User: A cysteine is the landmark of this site on Prp, the ribosomal processing cysteine protease from Clostridia. What suits a nanobody aimed there?

Target: MITAKIFRNSRGAVSGFEISGHAGYAEHGGDIVCAAVSAIAYTAAGYFSEKKCGEKPFEYSEREGFMKLSAPQIGTEASEDRAAADAVLEAAVIGLKQIALSYGTEYIKVID

Starting nanobody: QLQLVESGGGLVQAGGSMRLSCAASGTGPIGHMGWHRQAPGKQRELVARIFFRLTSYDDSVKGRFTISRDNTKNTVYLQMNSLKVEDTAVYYCAAGLGGDFDSSSRYDYWGQGTQVTVSS

Predicted structure:
Amino acid sequence: MITAKIFRNSRGAVSGFEISGHAGYAEHGGDIVCAAVSAIAYTAAGYFSEKKCGEKPFEYSEREGFMKLSAPQIGTEASEDRAAADAVLEAAVIGLKQIALSYGTEYIKVID
Amino acid sequence: QLQLVESGGGLVQAGGSMRLSCAASGTGPIGHMGWHRQAPGKQRELVARIFFRLTSYDDSVKGRFTISRDNTKNTVYLQMNSLKVEDTAVYYCAAGLGGDFDSSSRYDYWGQGTQVTVSS
Repeated sequence: MITAKIFRNSRGAVSGFEISGHAGYAEHGGDIVCAAVSAIAYTAAGYFSEKKCGEKPFEYSEREGFMKLSAPQIGTEASEDRAAADAVLEAAVIGLKQIALSYGTEYIKVID
Repeated sequence: QLQLVESGGGLVQAGGSMRLSCAASGTGPIGHMGWHRQAPGKQRELVARIFFRLTSYDDSVKGRFTISRDNTKNTVYLQMNSLKVEDTAVYYCAAGLGGDFDSSSRYDYWGQGTQVTVSS
């Protein structure tokens, strides 16, 4: 089972997520649930890696069966970069929830 | 069909350094690339991975190994410093569209491997 923990800031915007485990849907190389989750998670990480979102770094860590992404900590104000970062993270959460809805909690659980 | 060609392996003394190269040619997914190794009697394990500017390392090599990419040449490098006898293995370059959280399951393309032998 994959567990996706969603973190939100005081404004209610997604501030990051932590993904752990293995779906167990199929053997390695054929697990479409793991592949879908990976595609969503790495798309969000790729955005922050390739785009200079504001002046603050994002946080990213990864190990076998684990990935954590945190949006850059924002100082004091809304900005176009903040809005874009919030949208990317919310889109990723929507995708994870869609996978959970489609395959069920024996393979993926979203804790929001 | 994507082809991966490793180079740079060989014999090195403990404490030494070595640099592996993996050149990618042809068509195929090179979004995620990485280095795996297999020591005698052990399963193949992820050593280092690169996706855009994101890198990750097995704990046993952190601080000693550095993965890097030259996108103009479609080439990935593994700089190995402070080598230990336990780093002795066949090192494989791998590529694919995206990593599974399980290190062995999401690479569609593999090189043939290059032997790294660290002598004491």

Reply: The structures and binding effects here are computed best guesses, and none is measured. Numbering is sequential along each chain, not by an antibody scheme. Replacements are always in the binder, and the residues they touch are the target's.

User: Does Phe52 to Gln with Leu54 to Tyr, in CDR2, weaken or strengthen the association?

Reply: The starting design has no reliable pose, so its contacts are unknown. The pair is predicted to weaken binding. The variant's placement is also uncertain, leaving the loss unexplained.

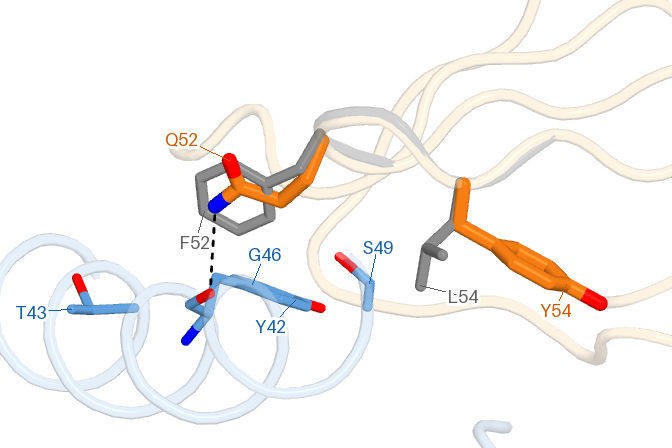
Leu54 to Tyr and Phe52 to Gln near target Tyr42 and Ser49, with the old binder overlaid on the new pose, old side chains gray, new ones orange and target residues blue. In every panel, a dashed line is a polar contact in that particular model; the text follows the consensus of the predictions, so the two can differ.

User: Do Asp100 to Asn, Phe101 to Asn, Ser103 to Asp and Ser105 to Arg, in CDR3, do anything to binding at all?

Reply: Yes, they weaken it in the prediction. The loop loses an aromatic ring and its charges move, but no dependable pose shows which matters.

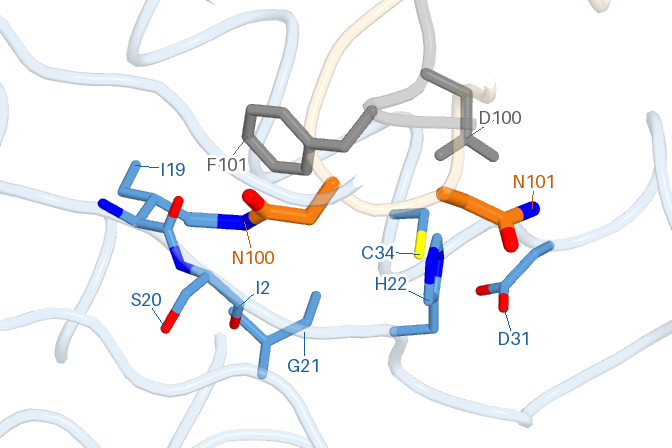
Phe101 to Asn and Asp100 to Asn near target Ile19, His22 and Cys34.

User: Would Leu54 to Met, Gly99 to Leu and Ser105 to Leu hurt the binder's grip?

Reply: No, predicted binding holds about steady. Met54 rests against Ala45, Phe58 and Tyr60, Leu99 grazes Ser38 and Tyr42, and Leu105 meets Arg63 and Glu64. These contacts bring no evident advantage.

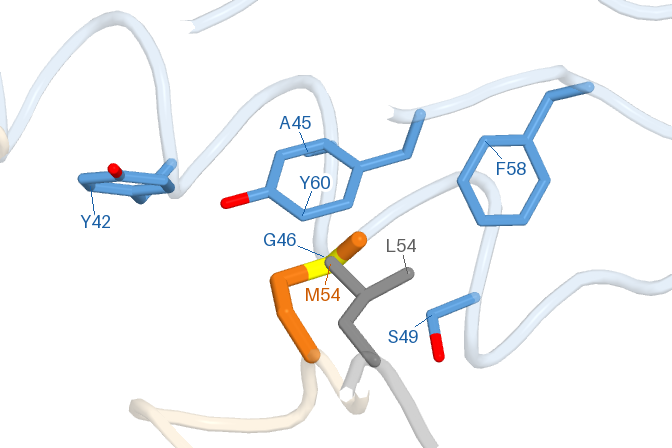
Leu54 to Met near target Ala45, Phe58 and Tyr60.

User: What happens when the binder carries Arg53 to Ser and Ser105 to Tyr?

Reply: Modelled binding probably stays level. Neither new residue can be placed with confidence, and the starting design remains the running best.

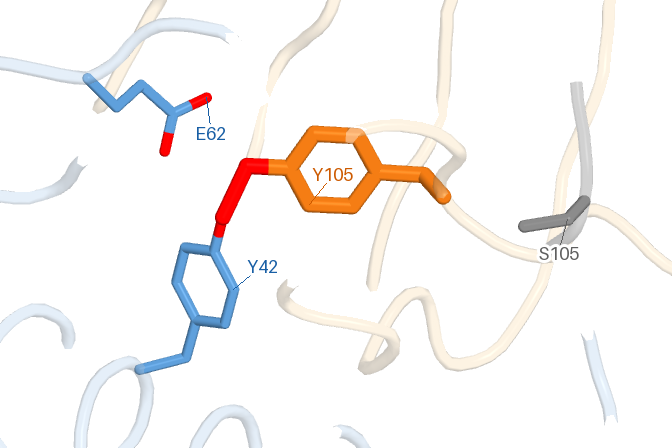
Ser105 to Tyr near target Tyr42 and Glu62, with the old binder overlaid on the new pose.

User: Is binding worse or better with His32 to Val in CDR1, plus Arg49 to Asp, Leu54 to Ile and Ser103 to Tyr?

Reply: Worse, by prediction. All three loops change, with a charge reversal in CDR2, and the pose is too uncertain to suggest a cause.

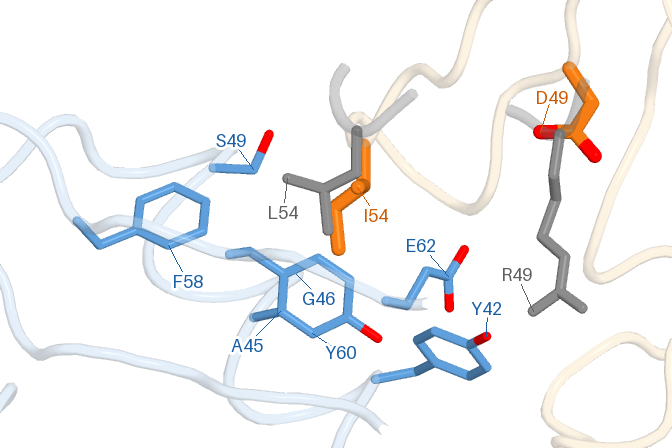
Leu54 to Ile and Arg49 to Asp near target Tyr42, Tyr60 and Glu62.

User: Do Phe52 to Tyr, Gly99 to Phe and Asp100 to Glu weaken or strengthen the association?

Reply: They are predicted to strengthen it, and this becomes the running best. Tyr52 hydrogen-bonds to Glu50. Phe99 lies against helix residues Ser38, Ala39 and Tyr42, with a backbone hydrogen bond to Ser38. Glu100 touches Cys34 and Ala35 and hydrogen-bonds to the Gly29 backbone. The added hydroxyl, the ring covering the helix and the acid's longer reach may each help, but the trial cannot separate them.

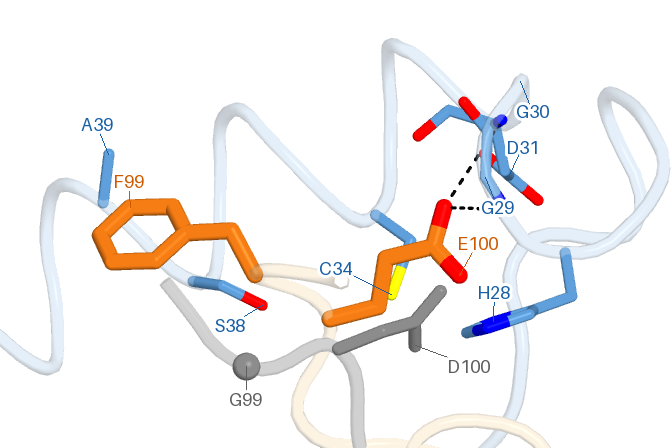
Asp100 to Glu and Gly99 to Phe near target Gly29, Cys34 and Ser38.

User: On that design, do Phe51 to Ile, Phe99 to His, Glu100 to Tyr and Phe101 to His affect binding at all?

Reply: Besides those contacts, Phe51 touches Tyr42, and Phe101 nestles among residues including Ile2, Ile19, Cys34 and Phe66. Yes, predicted binding weakens. The pose shifts: Ile51 keeps Tyr42, His99 touches Ala35, and Tyr100 moves to Ser38, Tyr42 and Met67. His101 gains hydrogen bonds to Gly21 and His22 but leaves Ile2. A polar ring may suit that largely hydrophobic pocket less well.

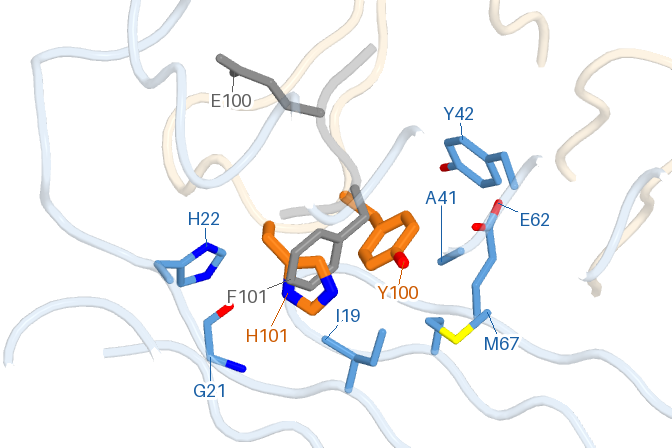
Phe101 to His and Glu100 to Tyr near target Ile19, His22 and Tyr42, with the old binder overlaid on the new pose.

User: Would Gly96 to Thr and Gly98 to Ser hurt the grip?

Reply: Neither CDR3 glycine has a lasting target contact. No, the modelled grip improves, and both replacements carry forward. Thr96 still has no steady partner, and Ser98 only brushes His28 and Gly29. Elsewhere, binder Phe101 trades Met67 for Tyr42, Ser103 gains His28, and Ser105 gains Glu64. Replacing flexible glycines may steady the loop.

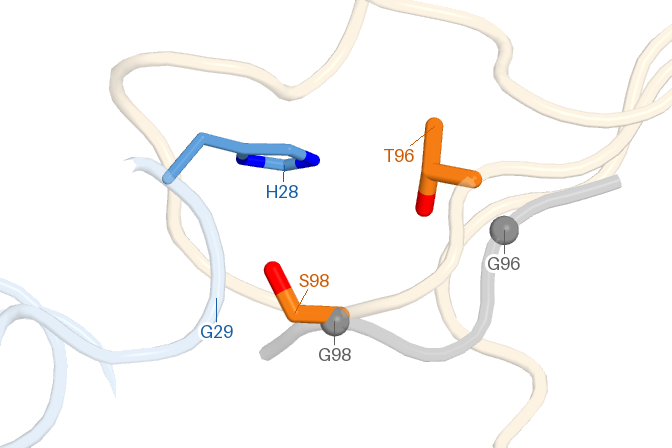
Gly98 to Ser and Gly96 to Thr with target His28 and Gly29.

User: What happens to binding with Phe51 to Pro and Asp102 to Gly?

Reply: Phe51 leans on Tyr42, while Asp102 hydrogen-bonds to His22 and touches Cys34. Predicted binding probably deteriorates. Pro51 touches Tyr42 and Tyr60, and the Gly102 backbone bonds to Glu62 and Gly65. Losing the acid beside His22 could be the cost, though proline may also strain CDR2.

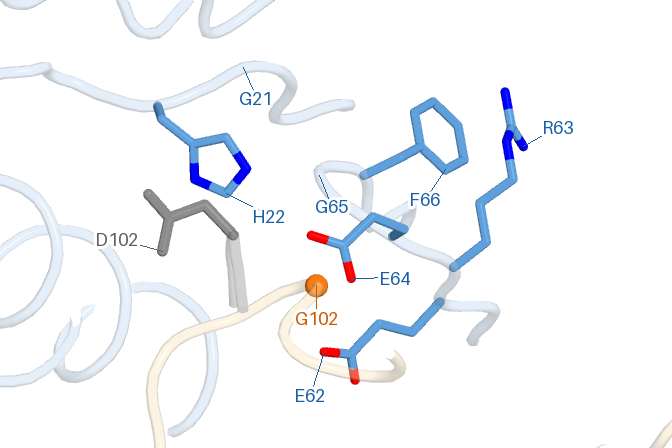
Asp102 to Gly near target His22, Glu62 and Gly65.

User: Is binding worse or better with His32 to Gln, Glu100 to Arg and Ser104 to Asp?

Reply: His32 hydrogen-bonds to Tyr42, Glu100 to the Gly29 backbone, and Ser104 to Glu62. Binding is computed to be far worse, and no reliable pose remains. Arginine probably cannot take over the acid's backbone bond, and Asp104 may repel Glu62.

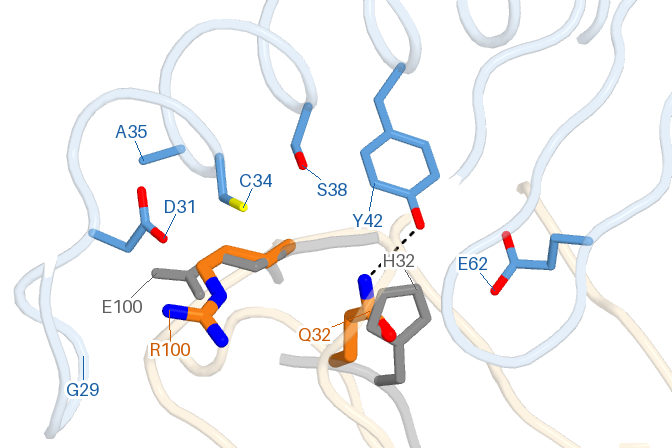
Glu100 to Arg and His32 to Gln near target Gly29, Cys34 and Tyr42.

User: Do Leu54 to Phe and Ser105 to Asp weaken or strengthen the association?

Reply: Leu54 sits against Tyr42, Ala45, Phe58 and Tyr60, and Ser105 against Glu64. The pair is predicted to do neither and is not kept. Phe54 retains those partners and adds Ser49, while Asp105 brings a like charge near Glu64. A gain and a penalty may cancel, or both may be negligible.

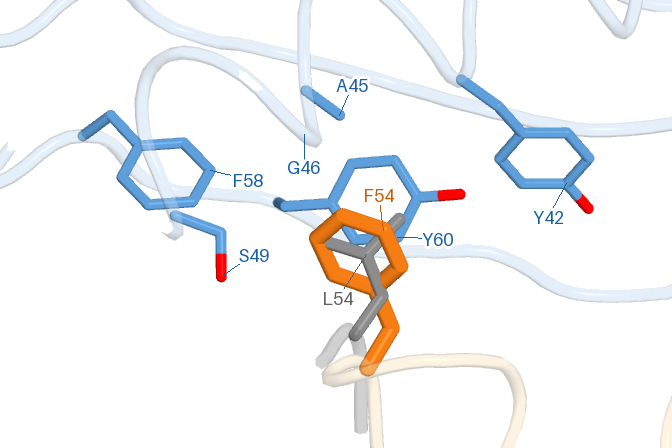
Leu54 to Phe near target Tyr42, Ser49 and Tyr60.

User: Do Leu54 to Met, Ser98 to Gln, Asp102 to Ser and Arg106 to Gln do anything to binding?

Reply: Leu54 occupies that aromatic patch, Ser98 skims His28 and Gly29, Asp102 bonds to His22, and Arg106 touches His28. Yes, they are expected to weaken it. Met54 gains Ser49 but loses Tyr42 and Phe58, Gln98 meets Gly29, and Gln106 keeps His28. Ser102 merely grazes Gly65, so the lost His22 bond is again a suspect.

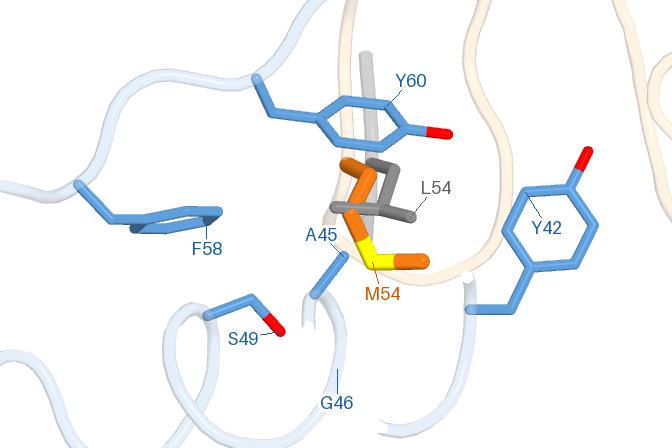
Leu54 to Met near target Ala45, Ser49 and Tyr60.

User: Would Tyr52 to Val, Ser104 to Thr and Ser105 to Gly hurt the grip?

Reply: Tyr52 hydrogen-bonds to Glu50 and Ser104 to Glu62, while Ser105 touches Glu64. Yes, modelled binding weakens. Val52 has no steady partner, Thr104 touches Glu62 but bonds to the Arg63 backbone, and Gly105 scarcely reaches Glu64. Losing the Glu50 bond plausibly contributes.

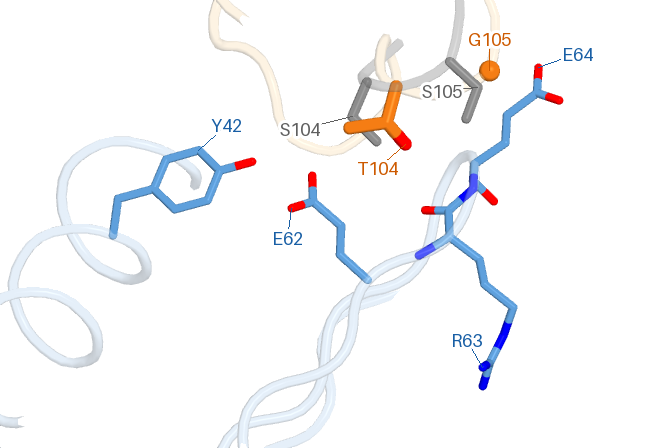
Ser104 to Thr and Ser105 to Gly near target Glu62, Arg63 and Glu64.

User: What happens when the binder carries His32 to Phe, Phe51 to Leu, Arg53 to Val and Arg106 to Lys?

Reply: His32 and Phe51 contact Tyr42, Arg53 lies on Ser49 and Glu50, and Arg106 on His28. Predicted binding probably improves, giving a new running best. Phe32 and Leu51 both press on Tyr42, without histidine's hydrogen bond. Val53 gains a backbone hydrogen bond to Ser49, and Lys106 gains one to His28. Binder Ser56 and Glu100 add bonds to Glu62 and the Gly30 backbone, respectively. The loops may seat more snugly, though no single replacement can take the credit.

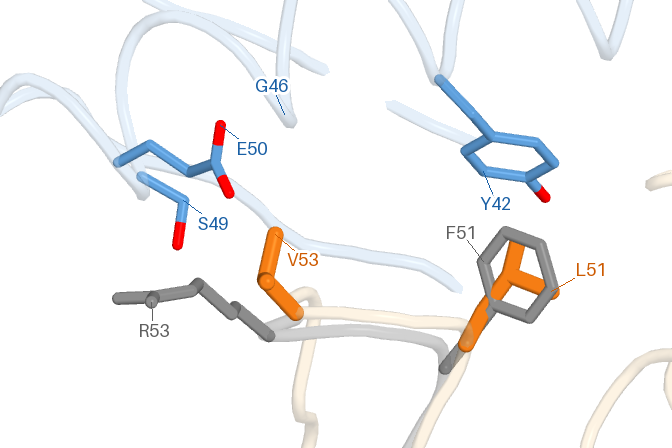
Arg53 to Val and Phe51 to Leu near target Tyr42, Ser49 and Glu50.

User: Is binding worse or better with Tyr52 to Lys and Phe99 to Val?

Reply: Tyr52 bonds to Glu50, and Phe99 now covers Ala35 and Ala39. The prediction is far worse. Lys52 forms a salt bridge with Glu50, but Val99 only brushes Ser38 and Tyr42. Binder Glu100 loses its bonds to the Gly30 and Asp31 backbones, and Asp102 its bond to the Ala23 backbone. Valine may be too small to cover the helix and brace CDR3.

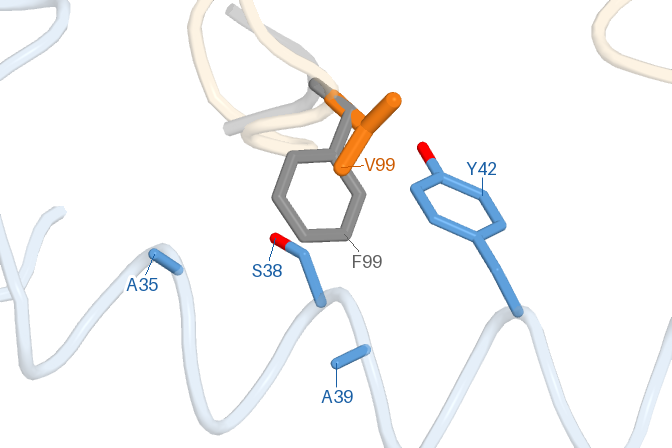
Phe99 to Val near target Ala35, Ala39 and Tyr42.

User: Do Val53 to Pro and Leu54 to Tyr weaken or strengthen the association?

Reply: Val53 bonds through its backbone to Ser49, and Leu54 touches Tyr42, Ala45 and Tyr60. They weaken the computed association. Pro53 meets Gly46 and Glu50, Tyr54 loses Tyr42, and binder Ser56 loses its Glu62 bond. Proline has no backbone NH, which may explain why the Ser49 bond disappears.

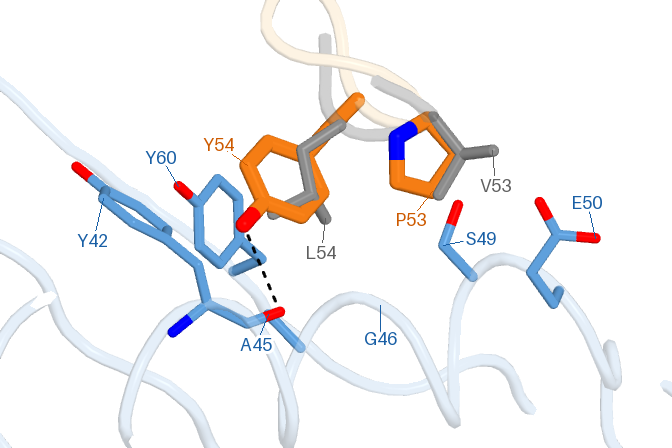
Leu54 to Tyr and Val53 to Pro near target Ala45, Glu50 and Tyr60.

User: Which design is best overall?

Reply: It is the one carrying Phe32, Leu51, Tyr52, Val53, Thr96, Ser98, Phe99, Glu100 and Lys106. It is predicted to bind far better than the start, with moderate confidence in its interface.

Final sequence: QLQLVESGGGLVQAGGSMRLSCAASGTGPIGFMGWHRQAPGKQRELVARILYVLTSYDDSVKGRFTISRDNTKNTVYLQMNSLKVEDTAVYYCAATLSFEFDSSSKYDYWGQGTQVTVSS

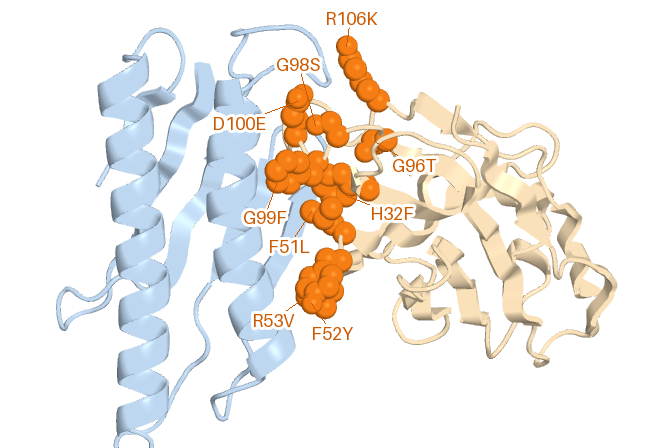
The whole final complex, with the target pale blue, the binder pale orange and side chains that differ from the start as orange spheres.

User: What does this target want from a binder?

Reply: The predictions favor a CDR3 with a large aromatic at 99 over the target's helix, glutamate at 100 reaching the backbone of Gly29 to Asp31, phenylalanine at 101 in the pocket beside Cys34, and aspartate at 102 against His22. Small polar residues at 96 and 98 fare better than glycines. Hydrophobic binder residues at 32, 51 and 54 surround target Tyr42, while tyrosine at 52 reaches Glu50.

Since the replacements come in groups, the warnings are inferences. The predictions argue against valine at 99, a positive charge at 100, a polar residue at 101, removing the acid at 102, giving up tyrosine at 52, and proline at 51 or 53.